Student: The target is a CadC family transcriptional regulator: MTKIISLKNCSEESIVKVKKYEEMDCGILAILNKHPTPIWDIWLKYRDEVKGIEVIDRRMQSLRKKGLVANIAGKGWVRV
The starting antibody Fv, numbered sequentially along each chain, is: VH: EVQLVQSGAEVKKPGSSVKVSCKASGYTFTHRGFHWVRQAPGQSLEWIGYISRLLSETDYNQKFKNRATLTVDNPTNTAYMELSSLRSEDTAFYYCVNRYYLSYYWGQGTLVTVSS VL: DIQLTQSPSTLSASVGDRVTITCRASESIRFKKYNLLTWFQQKPGKAPKLLMYAADKLASGVPSRFSGSGSGTEFTLTISSLQPDDFATYYCQQEYNYPLSFGQGTKVEVK

The two are predicted to dock like this:
Amino acid sequence: MTKIISLKNCSEESIVKVKKYEEMDCGILAILNKHPTPIWDIWLKYRDEVKGIEVIDRRMQSLRKKGLVANIAGKGWVRV
Amino acid sequence: EVQLVQSGAEVKKPGSSVKVSCKASGYTFTHRGFHWVRQAPGQSLEWIGYISRLLSETDYNQKFKNRATLTVDNPTNTAYMELSSLRSEDTAFYYCVNRYYLSYYWGQGTLVTVSS
Amino acid sequence: DIQLTQSPSTLSASVGDRVTITCRASESIRFKKYNLLTWFQQKPGKAPKLLMYAADKLASGVPSRFSGSGSGTEFTLTISSLQPDDFATYYCQQEYNYPLSFGQGTKVEVK
């Protein structure tokens, strides 16, 4: 699923930053479903592309703020 | 099966540059990133940097930032590592590496010898 | 930057010995319950071979005489009964953050 982000009033640097993660975030959403996926499994898919597992965590928090995913404590991430 | 095939050994003079290639094959879909690591004879492994195709991003170990350049040719699935201003301490085996799921795929290594 | 220190640097052992190698990180490489530490085995003239990931999980095809333990900053690789094929150099690596870094290595050699 491709997320749509409003770019009104964004600087050009902010716009570039949003587009930077757009493909990865869509890919993350595509692997999620109603069964919890541990962050480790998401990390394994993207570990060649990012500096550390904390980048994956930040992406998950961003998607949660947008209402697209939820965390099930002790189990992992689900798609909303 | 994933294979990383690197270019052959090089003998270089101090002050010159070297460009090592790494062709990836054996995946059903495109790999996105490449890491580069070197090992001087009898020494430990040292991370040079990475290039992310997904994020259009490179990052370098600070000791190489002004001398190393990482690129990828997407159509051929080939990564390149160029190191300039070579010195004798740059004599090492240079490896490209993919980390994919639970696996590490290493190239066969490219010996770069820097001598007068 | 995260530095890894292995001990010992060289270890002389006989077939059948229990071998223990330690790796200490200059700061925690644990993210939640996950330890971002990897062990490699390397023989002369060859690229490193993945031995263990996540500190305590065996890579595919690695014999069960290898085991790993530890968390945060202190990690151990153990070979319960050394075999002839196990004489090699062992490296720990952290994957927590860039720059990726390796221990200086532990050479396991014939006594």

Tutor: All the structures and outcomes here are computed predictions about the interface, not measurements.

Student: Light-chain Tyr98 in CDR-L3 touches target Val50 and Lys51 and hydrogen-bonds to the Val50 backbone. How does changing tyrosine 98 to phenylalanine affect recognition?

Tutor: Predicted recognition improves, and this variant becomes the working design. Phe98 loses the hydrogen bond but stays against Lys51, while heavy-chain Tyr50 picks up Val50. The ring apparently matters more than its hydroxyl.

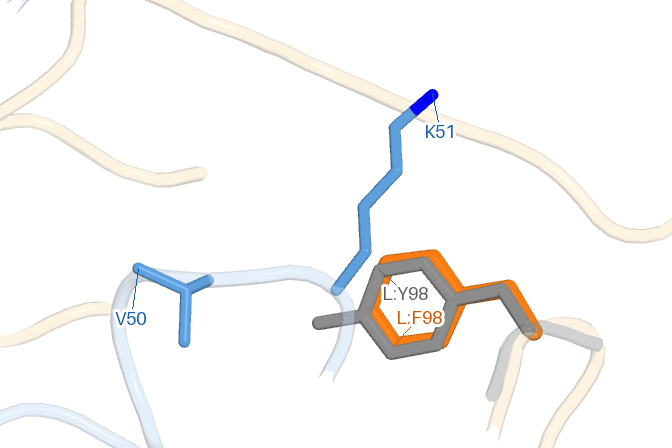
Light-chain tyrosine 98 (gray) to phenylalanine (orange), with target Val50 and Lys51 (blue). The close-ups each come from a single predicted structure, whose polar contacts are dashed; some don't hold up in repeat predictions, and the text doesn't count them.

Student: Heavy-chain Gly33 in CDR-H1 hydrogen-bonds through its backbone to target Glu49, while Tyr101 in CDR-H3 contacts target Leu44, Lys45 and Arg47. Tell me plainly whether glycine 33 to asparagine, with tyrosine 101 to phenylalanine, helps or harms binding.

Tutor: It harms predicted binding badly, so neither is kept. Asn33 engages target Asp48 instead, and heavy-chain Arg32 and Tyr50 also lose bonds to Glu49. Phe101 keeps its neighbours but loses a backbone bond to Leu44. Asparagine may crowd the site, though either substitution could be responsible.

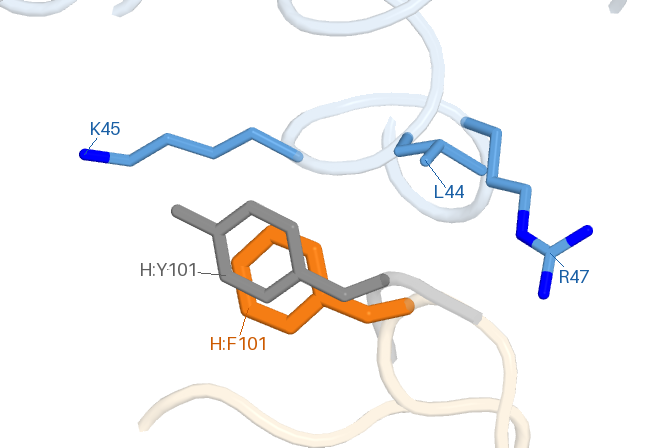
Heavy-chain tyrosine 101 to phenylalanine, with target Leu44, Lys45 and Arg47.

Student: Heavy-chain Ser103 in CDR-H3 only grazes target Arg47. Would you estimate that serine 103 to arginine strengthens, weakens or preserves binding?

Tutor: Preserves it, by this prediction. Arginine also just grazes Arg47, so its charge probably counts for little. Serine stays.

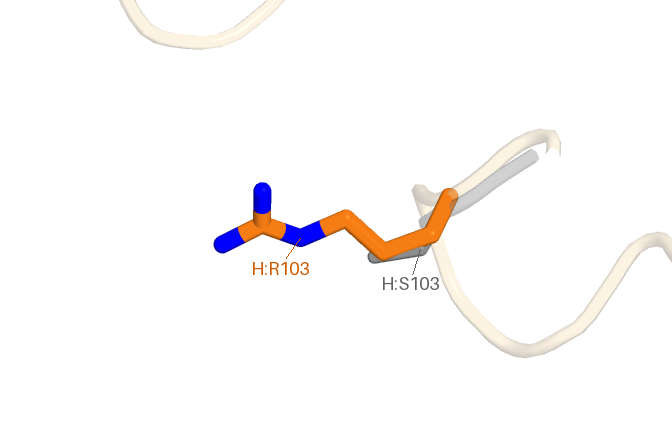
Heavy-chain serine 103 to arginine, with no target residue close enough to show.

Student: Heavy-chain Leu55 in CDR-H2 touches target Tyr21. Arg99 in CDR-H3 forms a salt bridge with target Asp48 but also lies against the like-charged Arg47. After leucine 55 to isoleucine and arginine 99 to isoleucine, does the antibody bind more or less avidly?

Tutor: More avidly, the prediction suggests, and both join the working design. Ile55 reaches target Lys20, Tyr21, Met24 and Val50. Ile99 rests against Arg47 and Asp48, while heavy-chain Arg32 takes over the salt bridge. Better hydrophobic packing and less charge repulsion could both contribute, but their effects cannot be separated.

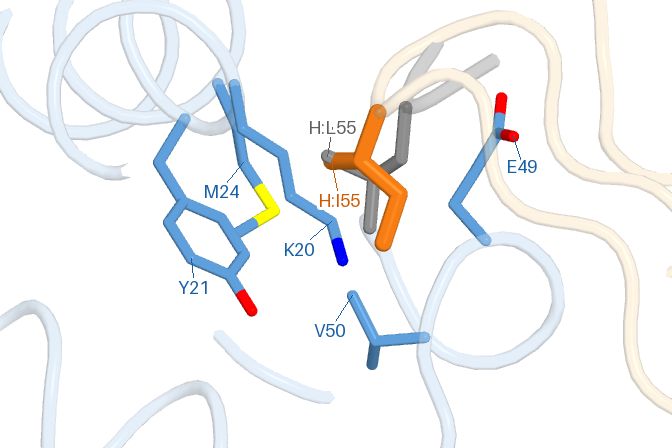
Heavy-chain leucine 55 to isoleucine, with target Lys20, Tyr21, Met24 and Val50.

Student: Light-chain Arg30 in CDR-L1 has no lasting contact with the target. Does arginine 30 to lysine make the association less stable?

Tutor: No, modelled stability is about the same. Lysine finds no partner either, which probably explains it. Arginine stays.

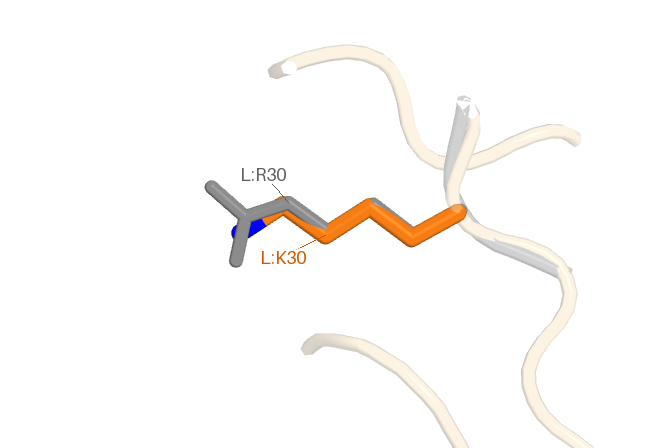
Light-chain arginine 30 to lysine, with no target residue close enough to show.

Student: Next door, light-chain Phe31 lies against target Ile53, Glu54 and Asp57. Could you help me understand what phenylalanine 31 to proline does to recognition?

Tutor: Predicted recognition suffers, so phenylalanine stays. Proline retains only Ile53, and new contacts elsewhere do not compensate. Its small ring probably cannot cover this helical surface as an aromatic ring does, and it may constrain the loop.

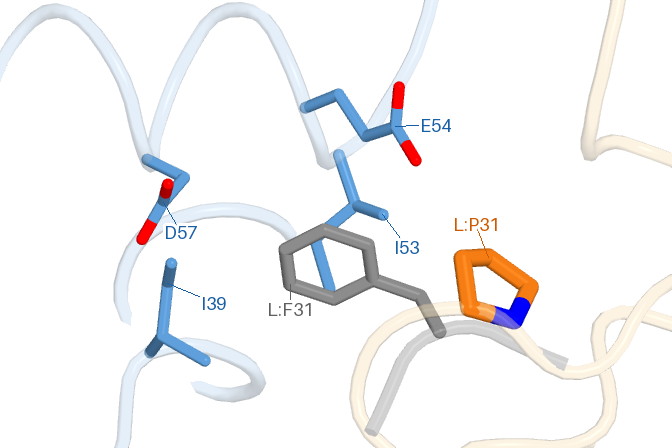
Light-chain phenylalanine 31 to proline, with target Ile39, Ile53, Glu54 and Asp57.

Student: Light-chain Lys32 in CDR-L1 forms a salt bridge with target Asp57. Does lysine 32 to arginine help or harm binding?

Tutor: Neither, really, as modelled. Arginine makes the same bridge, suggesting that either positive side chain serves. The working design keeps lysine.

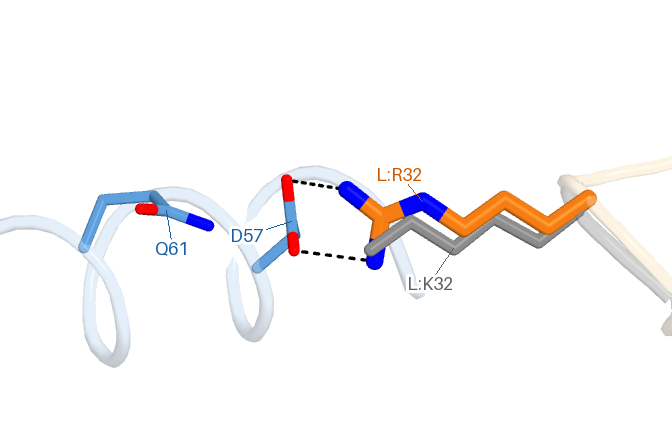
Light-chain lysine 32 to arginine, with target Asp57 and Gln61.

Student: Heavy-chain His31 in CDR-H1 brushes target Glu23 and Glu49. What is your best estimate for histidine 31 to asparagine?

Tutor: Binding is expected to be preserved. Asparagine only skims Glu49, so the position looks peripheral. Heavy-chain His35 and Ile99 lose contacts with target Asp48, at no evident cost. His31 stays.

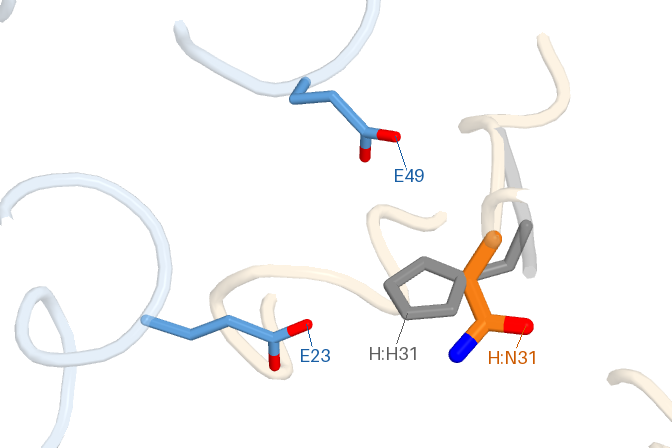
Heavy-chain histidine 31 to asparagine, with target Glu23 and Glu49.

Student: Heavy-chain Glu57 in CDR-H2 forms a salt bridge with target Lys20, and Tyr100 in CDR-H3 scarcely reaches target Lys45. After glutamate 57 to aspartate and tyrosine 100 to phenylalanine, is binding more or less avid?

Tutor: Apparently neither; predicted binding looks unchanged, and the pair is set aside. The shorter acid still reaches Lys20, and Phe100 gives up only a marginal contact, so little seems to be lost.

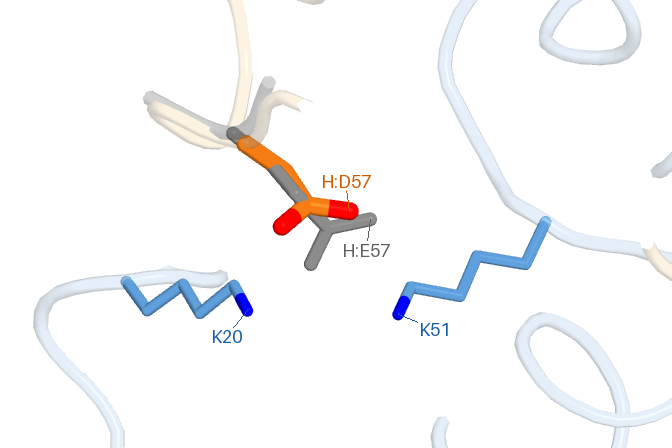
Heavy-chain glutamate 57 to aspartate, with target Lys20 and Lys51.

Student: Heavy-chain Gly33 holds target Glu49 through its backbone alone. Does glycine 33 to alanine make the association less stable?

Tutor: No, the modelled association becomes more stable, and alanine enters the working design. It keeps the backbone bond and adds packing against Glu49, as does heavy-chain Arg32. A methyl group seems to fill a small space without displacing the glutamate.

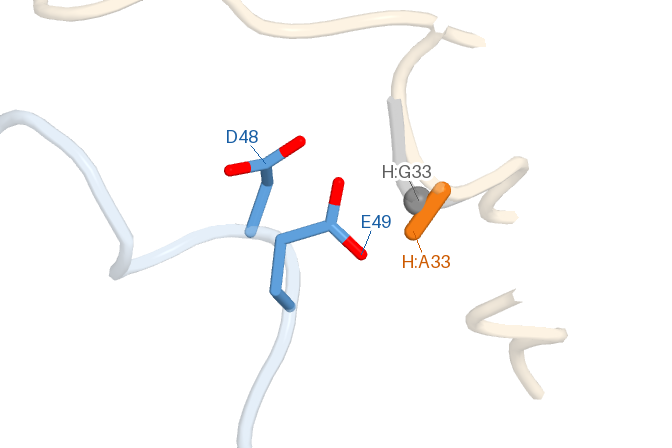
Heavy-chain glycine 33 to alanine, with target Asp48 and Glu49.

Student: Light-chain Glu95 in CDR-L3 touches target Trp43 and forms a salt bridge with target Arg47. I wonder how glutamate 95 to glutamine affects recognition.

Tutor: Predicted recognition looks essentially the same. Glutamine keeps Trp43 and hydrogen-bonds to the side chain and backbone of Arg47, so the charge appears dispensable. Glutamate stays.

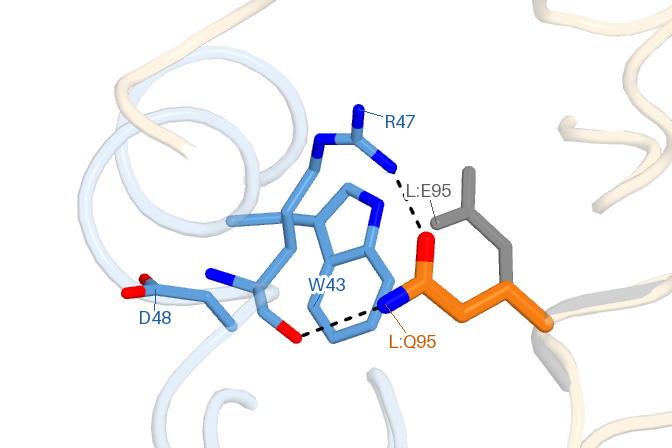
Light-chain glutamate 95 to glutamine, with target Trp43, Arg47 and Asp48.

Student: Heavy-chain Tyr101 leans on target Leu44 and Lys45, and its backbone bonds to target Arg47. Plainly, does tyrosine 101 to proline help or harm?

Tutor: Neither, in the prediction, so tyrosine stays. Proline loses Lys45 but retains Leu44 and the backbone bond, which may matter more here than an aromatic ring.

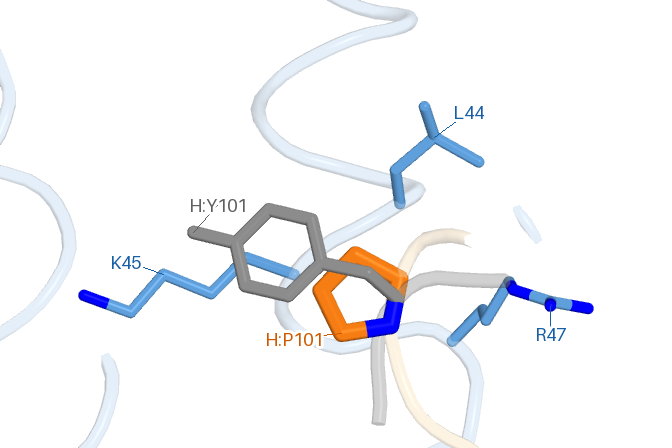
Heavy-chain tyrosine 101 to proline, with target Leu44, Lys45 and Arg47.

Student: Back at light-chain Glu95, which contacts target Trp43 and Arg47, would glutamate 95 to serine strengthen, weaken or preserve binding?

Tutor: Preserve it, by the computed estimate. Serine loses the salt bridge and only brushes target Trp43, Lys51 and Gly52. Together with the glutamine variant, this suggests the side chain contributes little overall. Glutamate is retained.

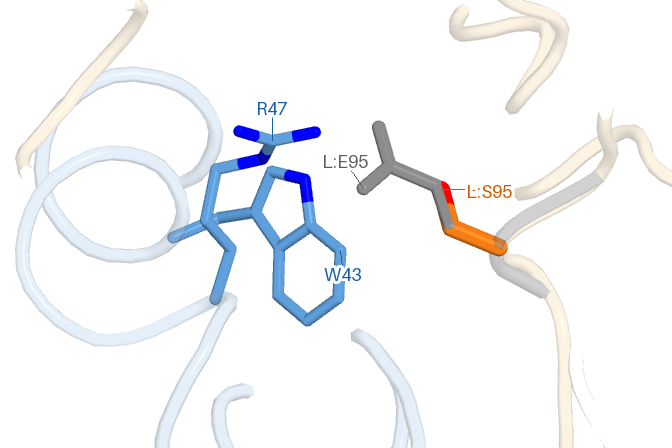
Light-chain glutamate 95 to serine, with target Trp43 and Arg47.

Student: Light-chain Tyr53, in the framework, makes glancing contact with target Trp40. After tyrosine 53 to histidine, does the antibody bind more or less avidly?

Tutor: Neither, it seems; computed binding is unchanged. Histidine meets Trp40 just as faintly, so probably neither ring adds much. Tyrosine stays.

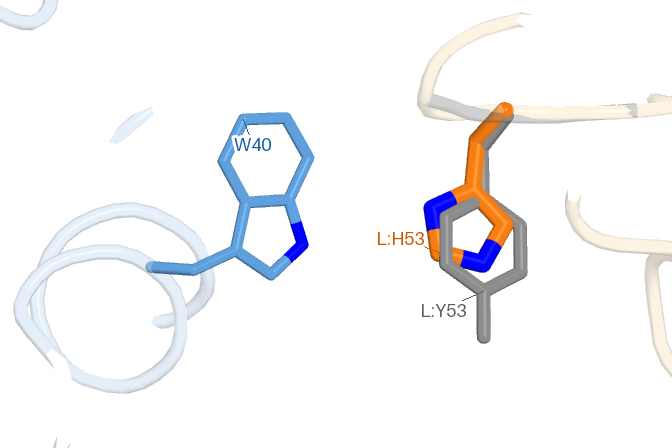
Light-chain tyrosine 53 to histidine, with target Trp40.

Student: Heavy-chain Arg32 in CDR-H1 forms salt bridges with target Asp48 and Glu49 and bonds to the target's Lys45 backbone. Heavy-chain Ala33 also holds Glu49. Do arginine 32 to lysine and alanine 33 to glycine make the association less stable?

Tutor: Yes, it is predicted to be less stable, and both are dropped. Lysine pairs with target Glu23 instead, and glycine hardly reaches Asp48 or Glu49. Undoing the earlier alanine gain probably costs something, and lysine may not reproduce arginine's branched bonding, but its share is unknown.

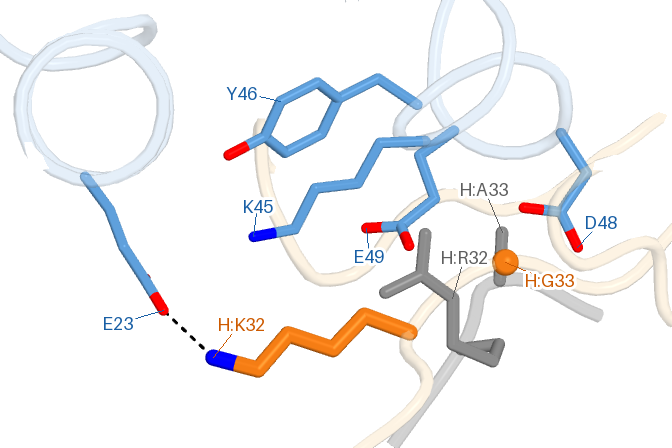
Heavy-chain arginine 32 to lysine and alanine 33 to glycine, with target Glu23, Lys45, Asp48 and Glu49.

Student: From those same contacts with target Lys45, Asp48 and Glu49, how does recognition respond to heavy-chain arginine 32 to lysine with alanine 33 to histidine?

Tutor: Predicted recognition suffers greatly, so the working design stands. Lysine scarcely meets the acids, His33 engages Asp48 instead of Glu49, and heavy-chain His35 and Tyr50 lose hydrogen bonds to the target's backbone. The resemblance to the Asn33 variant suggests limited room, though neither larger residue appears as a lone substitution.

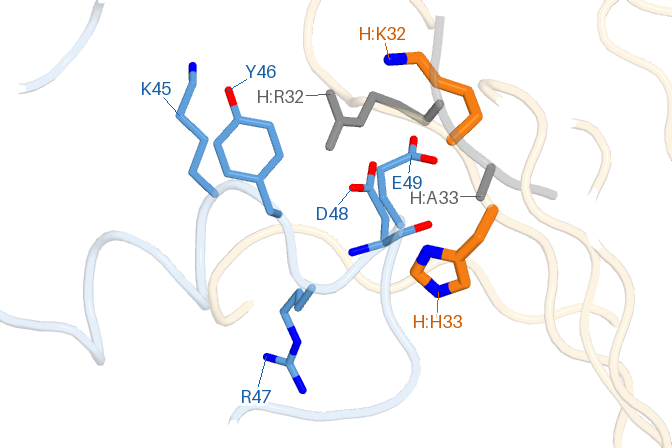
Heavy-chain arginine 32 to lysine and alanine 33 to histidine, with target Lys45, Asp48 and Glu49.

Student: Light-chain Tyr53 still only skims target Trp40. Does tyrosine 53 to valine help or harm binding?

Tutor: Neither, really, according to the prediction. Valine does settle against Trp40, but that closer hydrophobic contact brings no evident benefit. Tyrosine stays.

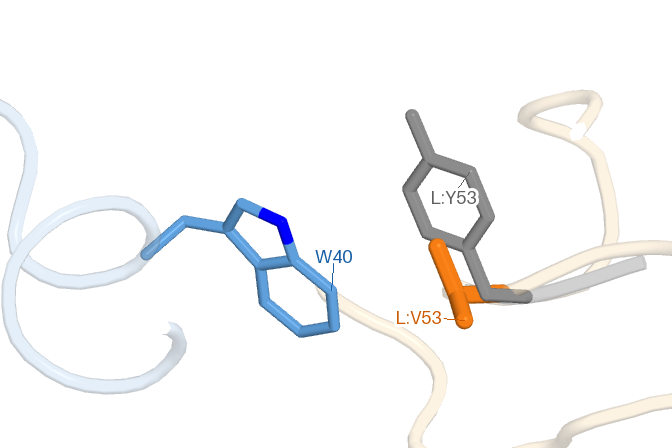
Light-chain tyrosine 53 to valine, with target Trp40.

Student: Heavy-chain Ile55 sits among target Lys20, Tyr21, Met24 and Val50, while light-chain Tyr53 grazes target Trp40. What is your estimate for isoleucine 55 to aspartate together with tyrosine 53 to glycine?

Tutor: Predicted binding weakens sharply, and neither is kept. Asp55 forms a salt bridge with Lys20 but abandons the packing, heavy-chain Ala33 loses target Glu49, and Gly53 has no stable contact. Since light-chain position 53 tolerates other substitutions, a charge in the hydrophobic patch is the likelier cause, although glycine could also loosen the framework.

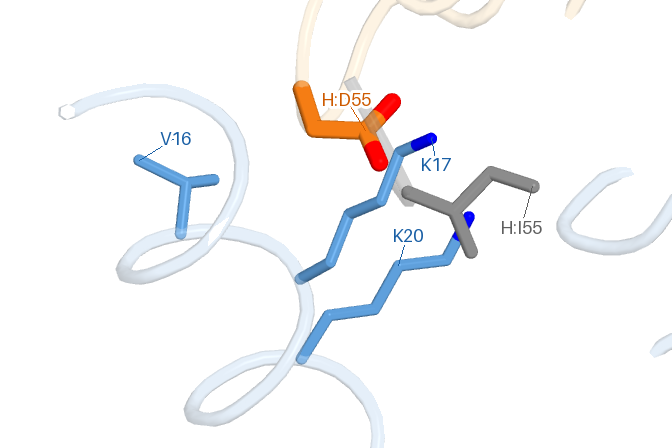
Heavy-chain isoleucine 55 to aspartate, with the old binder overlaid on the new pose beside target Val16, Lys17 and Lys20.

Student: Which design comes out best overall?

Tutor: The one with light-chain tyrosine 98 to phenylalanine and heavy-chain leucine 55 to isoleucine, arginine 99 to isoleucine and glycine 33 to alanine. It is predicted to bind far better than the starting antibody, with a confidently modelled interface. Its sequence is: VH: EVQLVQSGAEVKKPGSSVKVSCKASGYTFTHRAFHWVRQAPGQSLEWIGYISRLISETDYNQKFKNRATLTVDNPTNTAYMELSSLRSEDTAFYYCVNIYYLSYYWGQGTLVTVSS VL: DIQLTQSPSTLSASVGDRVTITCRASESIRFKKYNLLTWFQQKPGKAPKLLMYAADKLASGVPSRFSGSGSGTEFTLTISSLQPDDFATYYCQQEYNFPLSFGQGTKVEVK

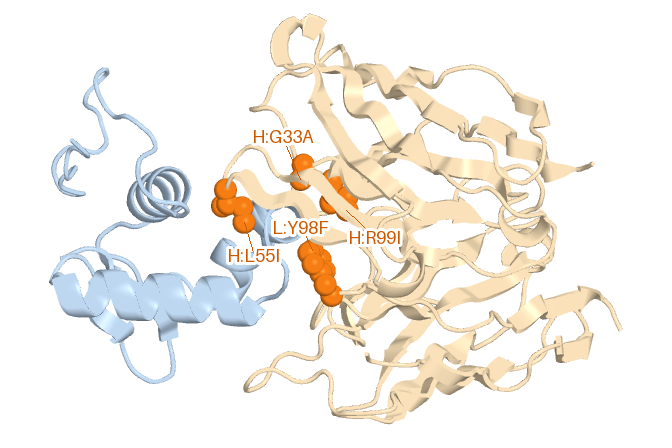
The whole final complex, with the target pale blue, the binder pale orange and the substituted side chains as orange spheres.

Student: So what does this target want from a binder?

Tutor: The predictions favor a close fit around target Asp48 and Glu49. On the heavy chain, that means arginine at 32 to pair with the acids, a small alanine at 33, and hydrogen bonds from His35, Tyr50 and Ser52. They also favor heavy-chain isoleucines at 55 and 99, supported only as a pair, with Ile55 on the hydrophobic patch of target Tyr21, Met24 and Val50.

On the light chain, they favor phenylalanine at 31 against target Ile53, Glu54 and Asp57, and at 98 against target Val50 and Lys51. Either lysine or arginine at light-chain 32 pairs with Asp57. Light-chain Tyr34 and Leu36 cover target Trp40, though no variant tests them.

There appears to be latitude at light-chain 30, 53 and 95 and heavy-chain 31, 101 and 103. The predictions argue against proline at light-chain 31 and, less certainly because the evidence comes from paired substitutions, against bulk at heavy-chain 33, replacing heavy-chain Arg32, or trading the packing of heavy-chain Ile55 for a salt bridge.